# Shaping an antibody Fv against the helical face of YoeB

The surface covered by this antibody Fv is formed mainly by two helices of the target and the short loop joining them, with strand residues at its edge. It mixes exposed lysine and arginine side chains with hydrophobic patches. The target is the putative mRNA interferase YoeB from Bacteroidota, or possibly one domain of it. All structures and outcomes below come from a structure prediction model rather than from measurement, and real binding may differ.

Target sequence: MEVIYSEKAQKDREFWKKSGNKAIMNKISALIEDIQLHPYEGLGKPEQLKHQLSGRWSRRINKEHRIIYKVTEENTIEILDILSLKGHYE

Starting Fv: VH: QVQLVESGGGVVQPGRSLRLSCAASGFTSDDSFMHWVRQAPGKGLEWVAVMGQYFGQKDYVDSVKGRFTISRDNSKNTLYLQMNRLRAEDTAVYYCAREVISTSFFFFIVNGLGKLVWGQGTTVTVSS VL: DIQMTQSPSSLSASVGDRVTITCRASQGIFKFLGWYQQKPGKAPKRLIYAASKLDSGVPSRFSGSGSGTEFTLTISSVQPEDFVTYYCLQTLQPPLTFGGGTKVEIK

Structure prediction before any mutation:
Amino acid sequence: MEVIYSEKAQKDREFWKKSGNKAIMNKISALIEDIQLHPYEGLGKPEQLKHQLSGRWSRRINKEHRIIYKVTEENTIEILDILSLKGHYE
Amino acid sequence: QVQLVESGGGVVQPGRSLRLSCAASGFTSDDSFMHWVRQAPGKGLEWVAVMGQYFGQKDYVDSVKGRFTISRDNSKNTLYLQMNRLRAEDTAVYYCAREVISTSFFFFIVNGLGKLVWGQGTTVTVSS
Amino acid sequence: DIQMTQSPSSLSASVGDRVTITCRASQGIFKFLGWYQQKPGKAPKRLIYAASKLDSGVPSRFSGSGSGTEFTLTISSVQPEDFVTYYCLQTLQPPLTFGGGTKVEIK
Repeated sequence: MEVIYSEKAQKDREFWKKSGNKAIMNKISALIEDIQLHPYEGLGKPEQLKHQLSGRWSRRINKEHRIIYKVTEENTIEILDILSLKGHYE
Repeated sequence: QVQLVESGGGVVQPGRSLRLSCAASGFTSDDSFMHWVRQAPGKGLEWVAVMGQYFGQKDYVDSVKGRFTISRDNSKNTLYLQMNRLRAEDTAVYYCAREVISTSFFFFIVNGLGKLVWGQGTTVTVSS
Repeated sequence: DIQMTQSPSSLSASVGDRVTITCRASQGIFKFLGWYQQKPGKAPKRLIYAASKLDSGVPSRFSGSGSGTEFTLTISSVQPEDFVTYYCLQTLQPPLTFGGGTKVEIK
């Protein structure tokens, strides 16, 4: 599937890149690849978010952070957030 | 194509210091993690240290913590290893290695999936 | 720390034999694994990256497989120049760790 990034996700990518945290950066890369292959199952405990979020999903980066994404009507994966905190999203 | 050339090795007595350099040449469009890896005579490979593109990320193997300092000068594409209080067990060929951090068309953050490019090595001998 | 257990430490083979070398990670490393070849007195040379991707210019007799914790390097038909030492390397996180190496010897 094609993957696109929101403005927020692009800023989050730069945050993680500048952090130099190799383990987290590698984990994010692995999760995005997994989402691209199978968006509803696999790594990081895929979880559909609550009702007002039109088909948004999450994957766990670590205890604190999540990737938030959705599958669009055009069968494209949109990465919405890569710095989302546990429990901060709806 | 990136090429890595190490220098600064030599024969020194225990307790002395050496500074290794690794010059990168060729064009490079991507950020990188830079590594030092060593190999004692007749032994396997041992990772020594890593330096990220930005100053905040450094890490070392336990046996060199407090004695070795990794640094880089991105304007010169040069990586350094300051080795203080050298011991006989630090005797090895020291390799510089580059691991690309690329953002692909799909904004993958890191693309260092076991992919290291190595220099030719510089020899450090610590003996009395 | 992630431990890499490489086996065997050495093996003997004749030209044309199929050779299999394995590495096991003490925890999941996804596909963050490389295979390296080292001739005596030379720097390591990359063969495989991302567990299974063949590096440019590497003969097709080399292949890699696996993900997670179990990884395999296979040489489908060993050639005279392949009787050297091989290492796996995990690159998920520091400290980066090598397997102990496998020396492939002629008969």

Residues are numbered sequentially along each chain, not by an antibody numbering scheme. Binder residues are marked VH or VL, and unmarked residues belong to the target. Each variant is compared with the parent sequence, the best design up to that point.

## 1. VH Y54->W, VH E99->N and VL L92->Q

Together, VH Y54->W, VH E99->N and VL L92->Q make the modelled interaction much weaker. In the parent sequence, VH Y54 rests against K18, VH E99 forms a salt bridge with K22, and the VL L92 backbone hydrogen-bonds to N26. The variant cannot be placed reliably. Neutral asparagine cannot preserve the salt bridge, a plausible cost, although the other changes may also contribute.

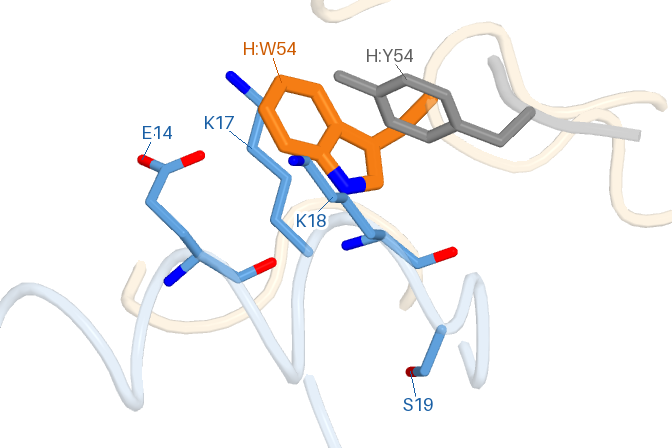
VH Y54->W, laid onto the earlier pose near E14, K17, K18 and S19, with the old side chain gray, the new one orange and target residues blue. Throughout, dashed lines are the polar contacts of just the one model drawn; the text counts only contacts that most of the models share.

## 2. VH Q57->R, VH T103->F and VL L96->E

The modelled interaction gets stronger with VH Q57->R, VH T103->F and VL L96->E. Where VH Q57 lay against G20, the arginine packs against N21 and makes a backbone-to-backbone hydrogen bond with S19. VH F103 grazes K17, whereas the threonine had no lasting contact. VL L96 only brushed K22, but the glutamate forms a salt bridge with it. VH F33 also gains G20, while VL T91 loses a backbone hydrogen bond to K22.

Placing an acid beside a lysine makes chemical sense, but no change is tested alone. All three enter the parent sequence.

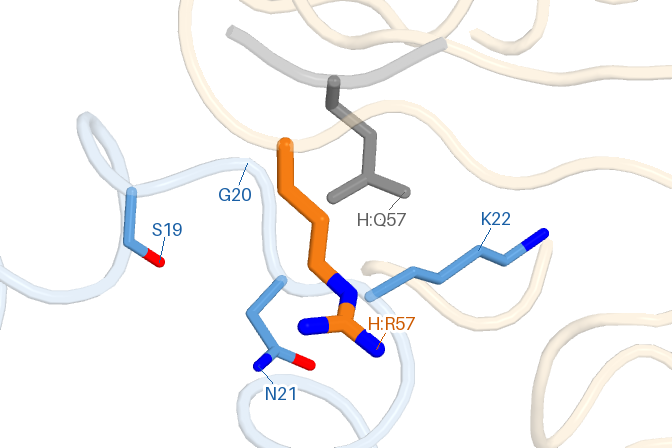
VH Q57->R beside the target's S19, G20, N21 and K22.

## 3. VH G56->N, VL F30->W and VL L92->F

Combining VH G56->N, VL F30->W and VL L92->F weakens the modelled interaction. The asparagine loses the glycine's faint contact with S19. VL W30 keeps A30 but exchanges K27 and L43 for E33, while VL F92 retains the backbone bond to N26 and adds packing against N26 and K27. VL T91 regains its bond to K22, yet VH F33 and VH V110 both leave M25. Lost hydrophobic packing may outweigh the gains.

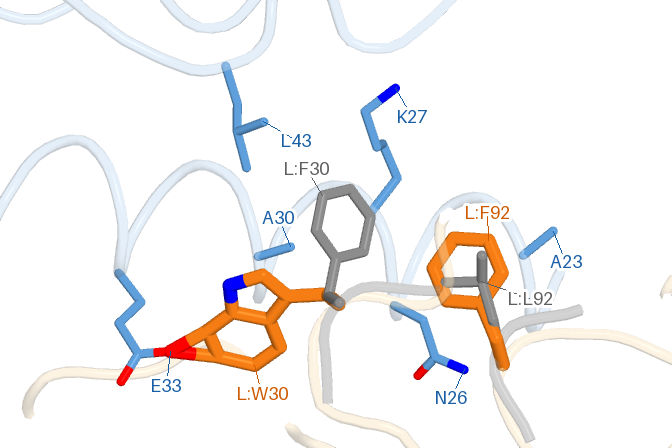
VL F30->W and VL L92->F with A23, N26, K27, A30, E33 and L43.

## 4. VH F33->Y

VH F33->Y alone gives a weaker modelled interaction. The phenylalanine, in CDR-H1, lies against G20, K22 and M25, and tyrosine keeps G20 and K22 but not M25. The added hydroxyl probably prevents the ring from settling against the nonpolar methionine.

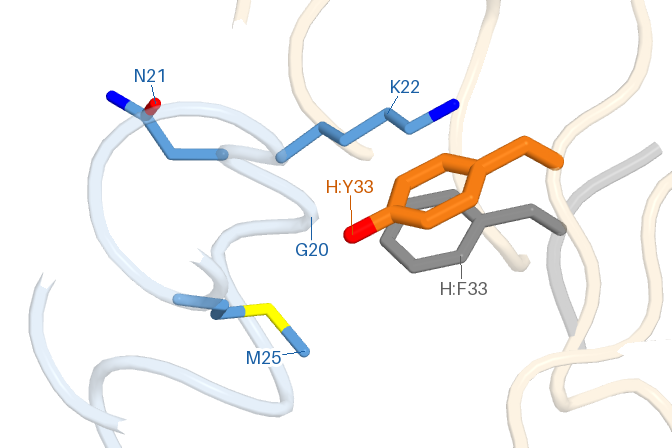
VH F33->Y next to G20, N21, K22 and M25.

## 5. VH F33->S, VH H35->F and VL L92->P

With VH F33->S, VH H35->F and VL L92->P, the modelled interaction becomes far weaker. No dependable pose emerges. Serine removes the ring that covered G20, K22 and M25, and phenylalanine replaces a histidine at the fringe of K22. Proline restricts the VL backbone where it bonds to N26. Any of these could be responsible.

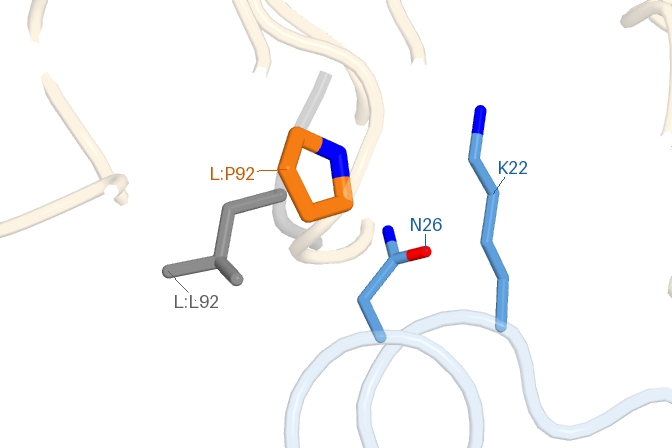
VL L92->P, laid onto the earlier pose beside K22 and N26.

## 6. VH F33->W

The single change VH F33->W makes the modelled interaction weaker. Tryptophan holds on to K22 but loses G20 and M25, and the nearby salt bridge from VH D31 to K17 disappears. Both larger aromatics thus give up M25, suggesting that this site fits phenylalanine closely.

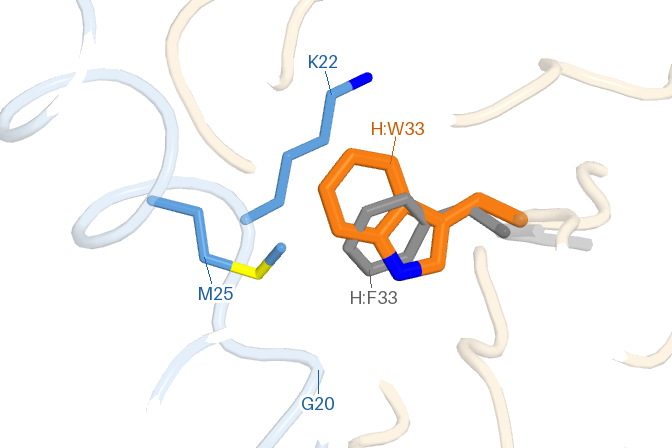
VH F33->W with G20, K22 and M25.

## 7. VL F32->H, VL T91->L and VL L92->V

A much weaker modelled interaction follows from VL F32->H, VL T91->L and VL L92->V. All three original residues meet N26, VL F32 by packing and the others through backbone hydrogen bonds. The variant has no trustworthy pose. Side chains can influence where a backbone sits, so these changes may jointly distort the surface that receives N26.

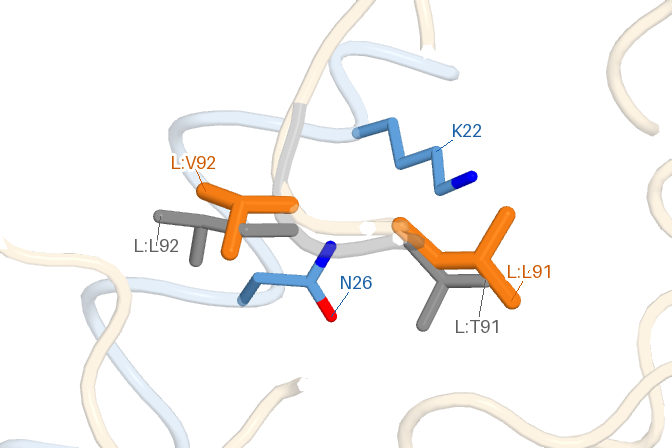
VL L92->V and VL T91->L near K22 and N26.

## 8. VH F107->M, VL K31->R and VL F32->A

The variant carrying VH F107->M, VL K31->R and VL F32->A has a weaker modelled interaction. VH F107 packs against Y5, R13 and I32, and its backbone bonds to Y5. Methionine keeps R13 and I32 and reaches I82, but loses Y5 entirely. VL R31 turns a marginal contact with E33 into a salt bridge, while VL A32 no longer reaches N26. The new charge pair apparently cannot compensate for removing both rings.

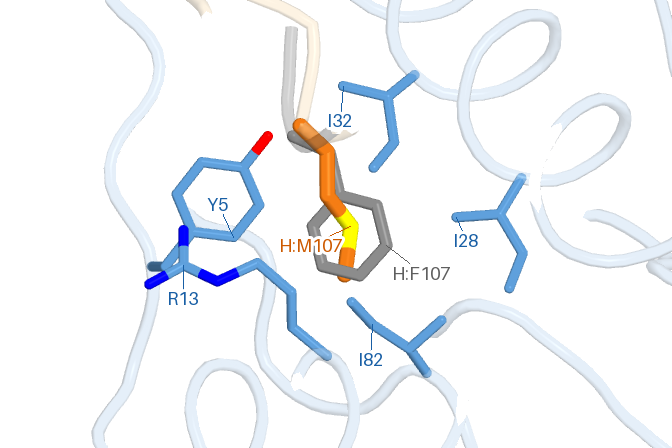
VH F107->M among Y5, R13, I28, I32 and I82.

## 9. VH F108->T, VL F32->Y and VL Q93->Y

When VH F108->T, VL F32->Y and VL Q93->Y are combined, the modelled interaction weakens sharply. In the parent sequence, VH F108 lies against R13 and bonds to S29 through its backbone, VL F32 covers N26, and VL Q93 meets A23. The variant's position is too uncertain to assign contacts. Lost bulk in CDR-H3 and added bulk in VL are both possible causes.

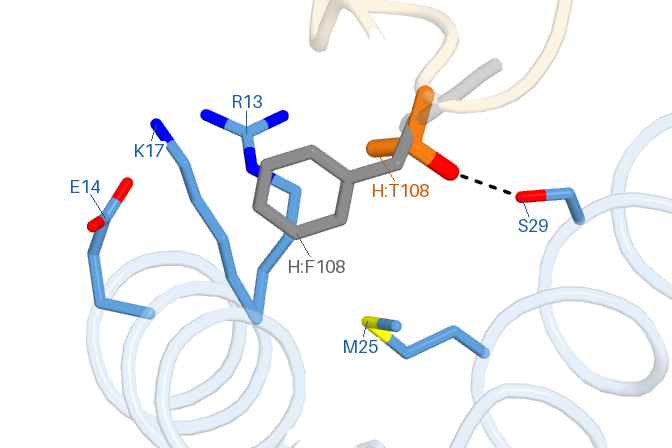
VH F108->T with R13, E14, K17, M25 and S29.

## 10. VH K115->E

VH K115->E leaves the modelled interaction much weaker. Neither residue makes a persistent target contact, yet the pose moves and VH V110 loses M25. Direct contacts do not explain so large an effect, though the charge reversal might alter the conformation of CDR-H3.

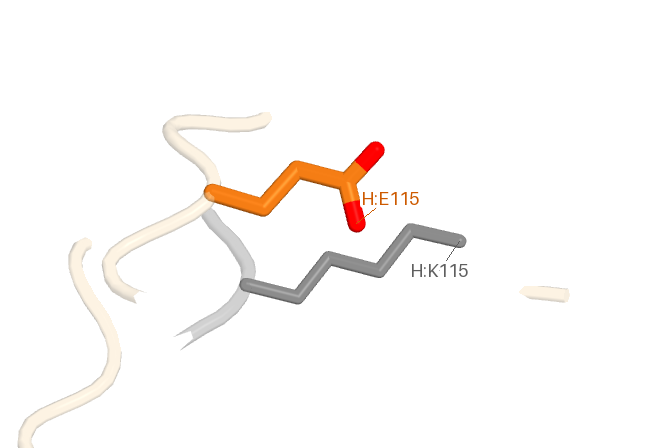
VH K115->E, with no target residue close enough to be drawn.

## 11. VH F108->S

After VH F108->S, the modelled interaction is weaker. Serine maintains neither the packing against R13 nor the backbone bond to S29. The binder shifts, VH F106 moves against R13, and the salt bridge between VH D31 and K17 is lost. This isolated change suggests that the large ring helps seat CDR-H3, consistent with the threonine variant.

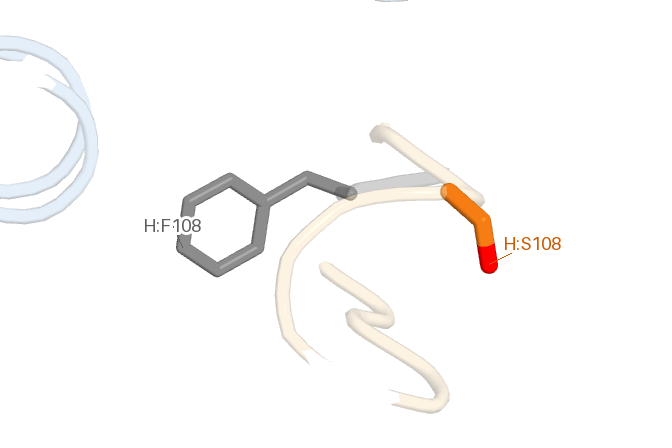
VH F108->S, with the old binder laid onto the new pose and no target residue near enough to draw.

## 12. VL Q93->P

The modelled interaction gets much weaker with VL Q93->P. Glutamine packs against A23, which proline only skims. That small loss hardly accounts for the outcome. Proline may also constrain CDR-L3, next to the backbone that engages N26.

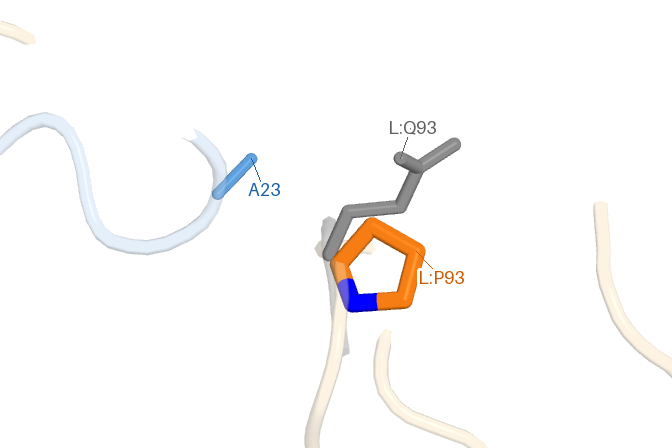
VL Q93->P beside A23.

## 13. VL T91->S

VL T91->S strengthens the modelled interaction. Serine keeps the backbone hydrogen bond to N26, and VH V110 loses its contact with M25, so the contacts offer no clear explanation. Removing a methyl group may let CDR-L3 sit more comfortably. The change is carried into the parent sequence.

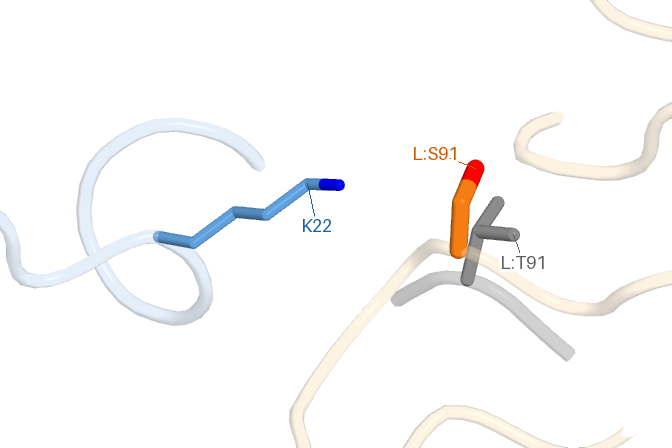
VL T91->S near K22.

## 14. VH N111->P

With VH N111->P, the modelled interaction is essentially unchanged. Neither side chain engages the target consistently, and this part of CDR-H3 seems to tolerate a more rigid backbone. The parent sequence keeps asparagine.

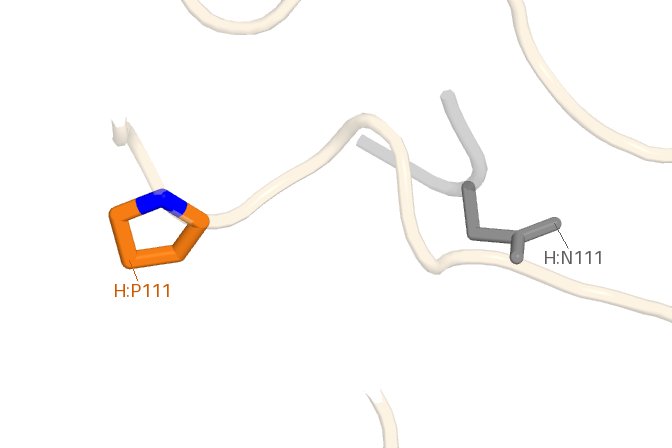
VH N111->P, with the old binder laid onto the new pose and no target residue within drawing range.

## 15. VH S104->L

VH S104->L leaves the modelled interaction about where it was. Leucine, like serine, finds no stable partner on the target, so its extra hydrophobic surface appears to go unused. VH F108 loses contact with W16 at no evident cost. Serine is retained.

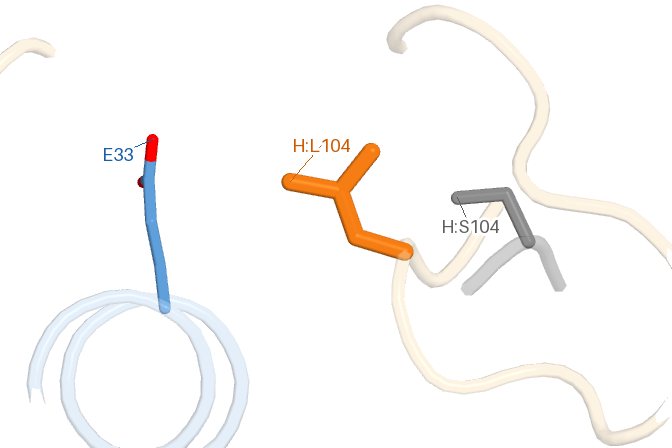
VH S104->L with the target's E33.

## The resulting design and what the target favors

The best design is variant 13, carrying VH Q57->R, VH T103->F, VL L96->E and VL T91->S. Its modelled interaction is much stronger than that of the starting Fv, although the predicted interface is only moderately certain.

Final Fv: VH: QVQLVESGGGVVQPGRSLRLSCAASGFTSDDSFMHWVRQAPGKGLEWVAVMGQYFGRKDYVDSVKGRFTISRDNSKNTLYLQMNRLRAEDTAVYYCAREVISFSFFFFIVNGLGKLVWGQGTTVTVSS VL: DIQMTQSPSSLSASVGDRVTITCRASQGIFKFLGWYQQKPGKAPKRLIYAASKLDSGVPSRFSGSGSGTEFTLTISSVQPEDFVTYYCLQSLQPPETFGGGTKVEIK

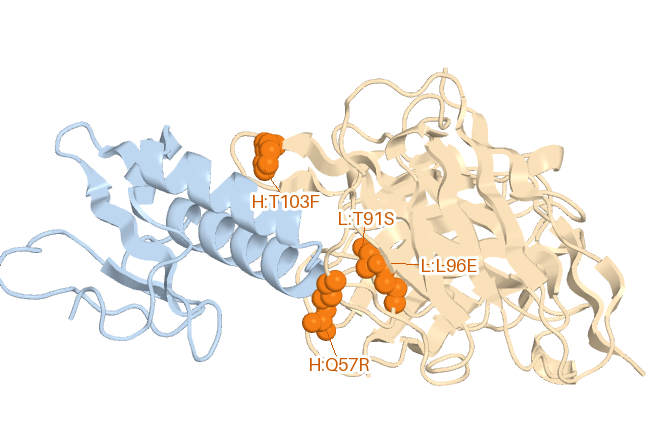
The final complex, with the target pale blue, the binder pale orange and side chains that differ from the start as orange spheres.

The predictions favor aromatic packing flanked by acids that meet the target's lysines. Phenylalanine suits VH F33, against G20, K22 and M25, and VH F108, which finally spans R13, W16, K17, M25 and I28. VH F107 covers Y5, R13, I28, I32 and I82, while VL F30 and VL F32 cover the helix around N26 and A30, though these rings were changed only in combinations.

VH D31 pairs with K17, and VH E99 and VL E96 with K22. VL E96 is supported only as a group with VH R57, at the connecting loop, and VH F103, against R13 and K17. N26 takes backbone hydrogen bonds from VL S91 and VL L92, with serine preferred to threonine at the former.

The predictions argue against larger rings at VH F33, a small polar replacement for VH F108, and proline at VL Q93. They also disfavor glutamate at VH K115, even though that position makes no steady contact with the target.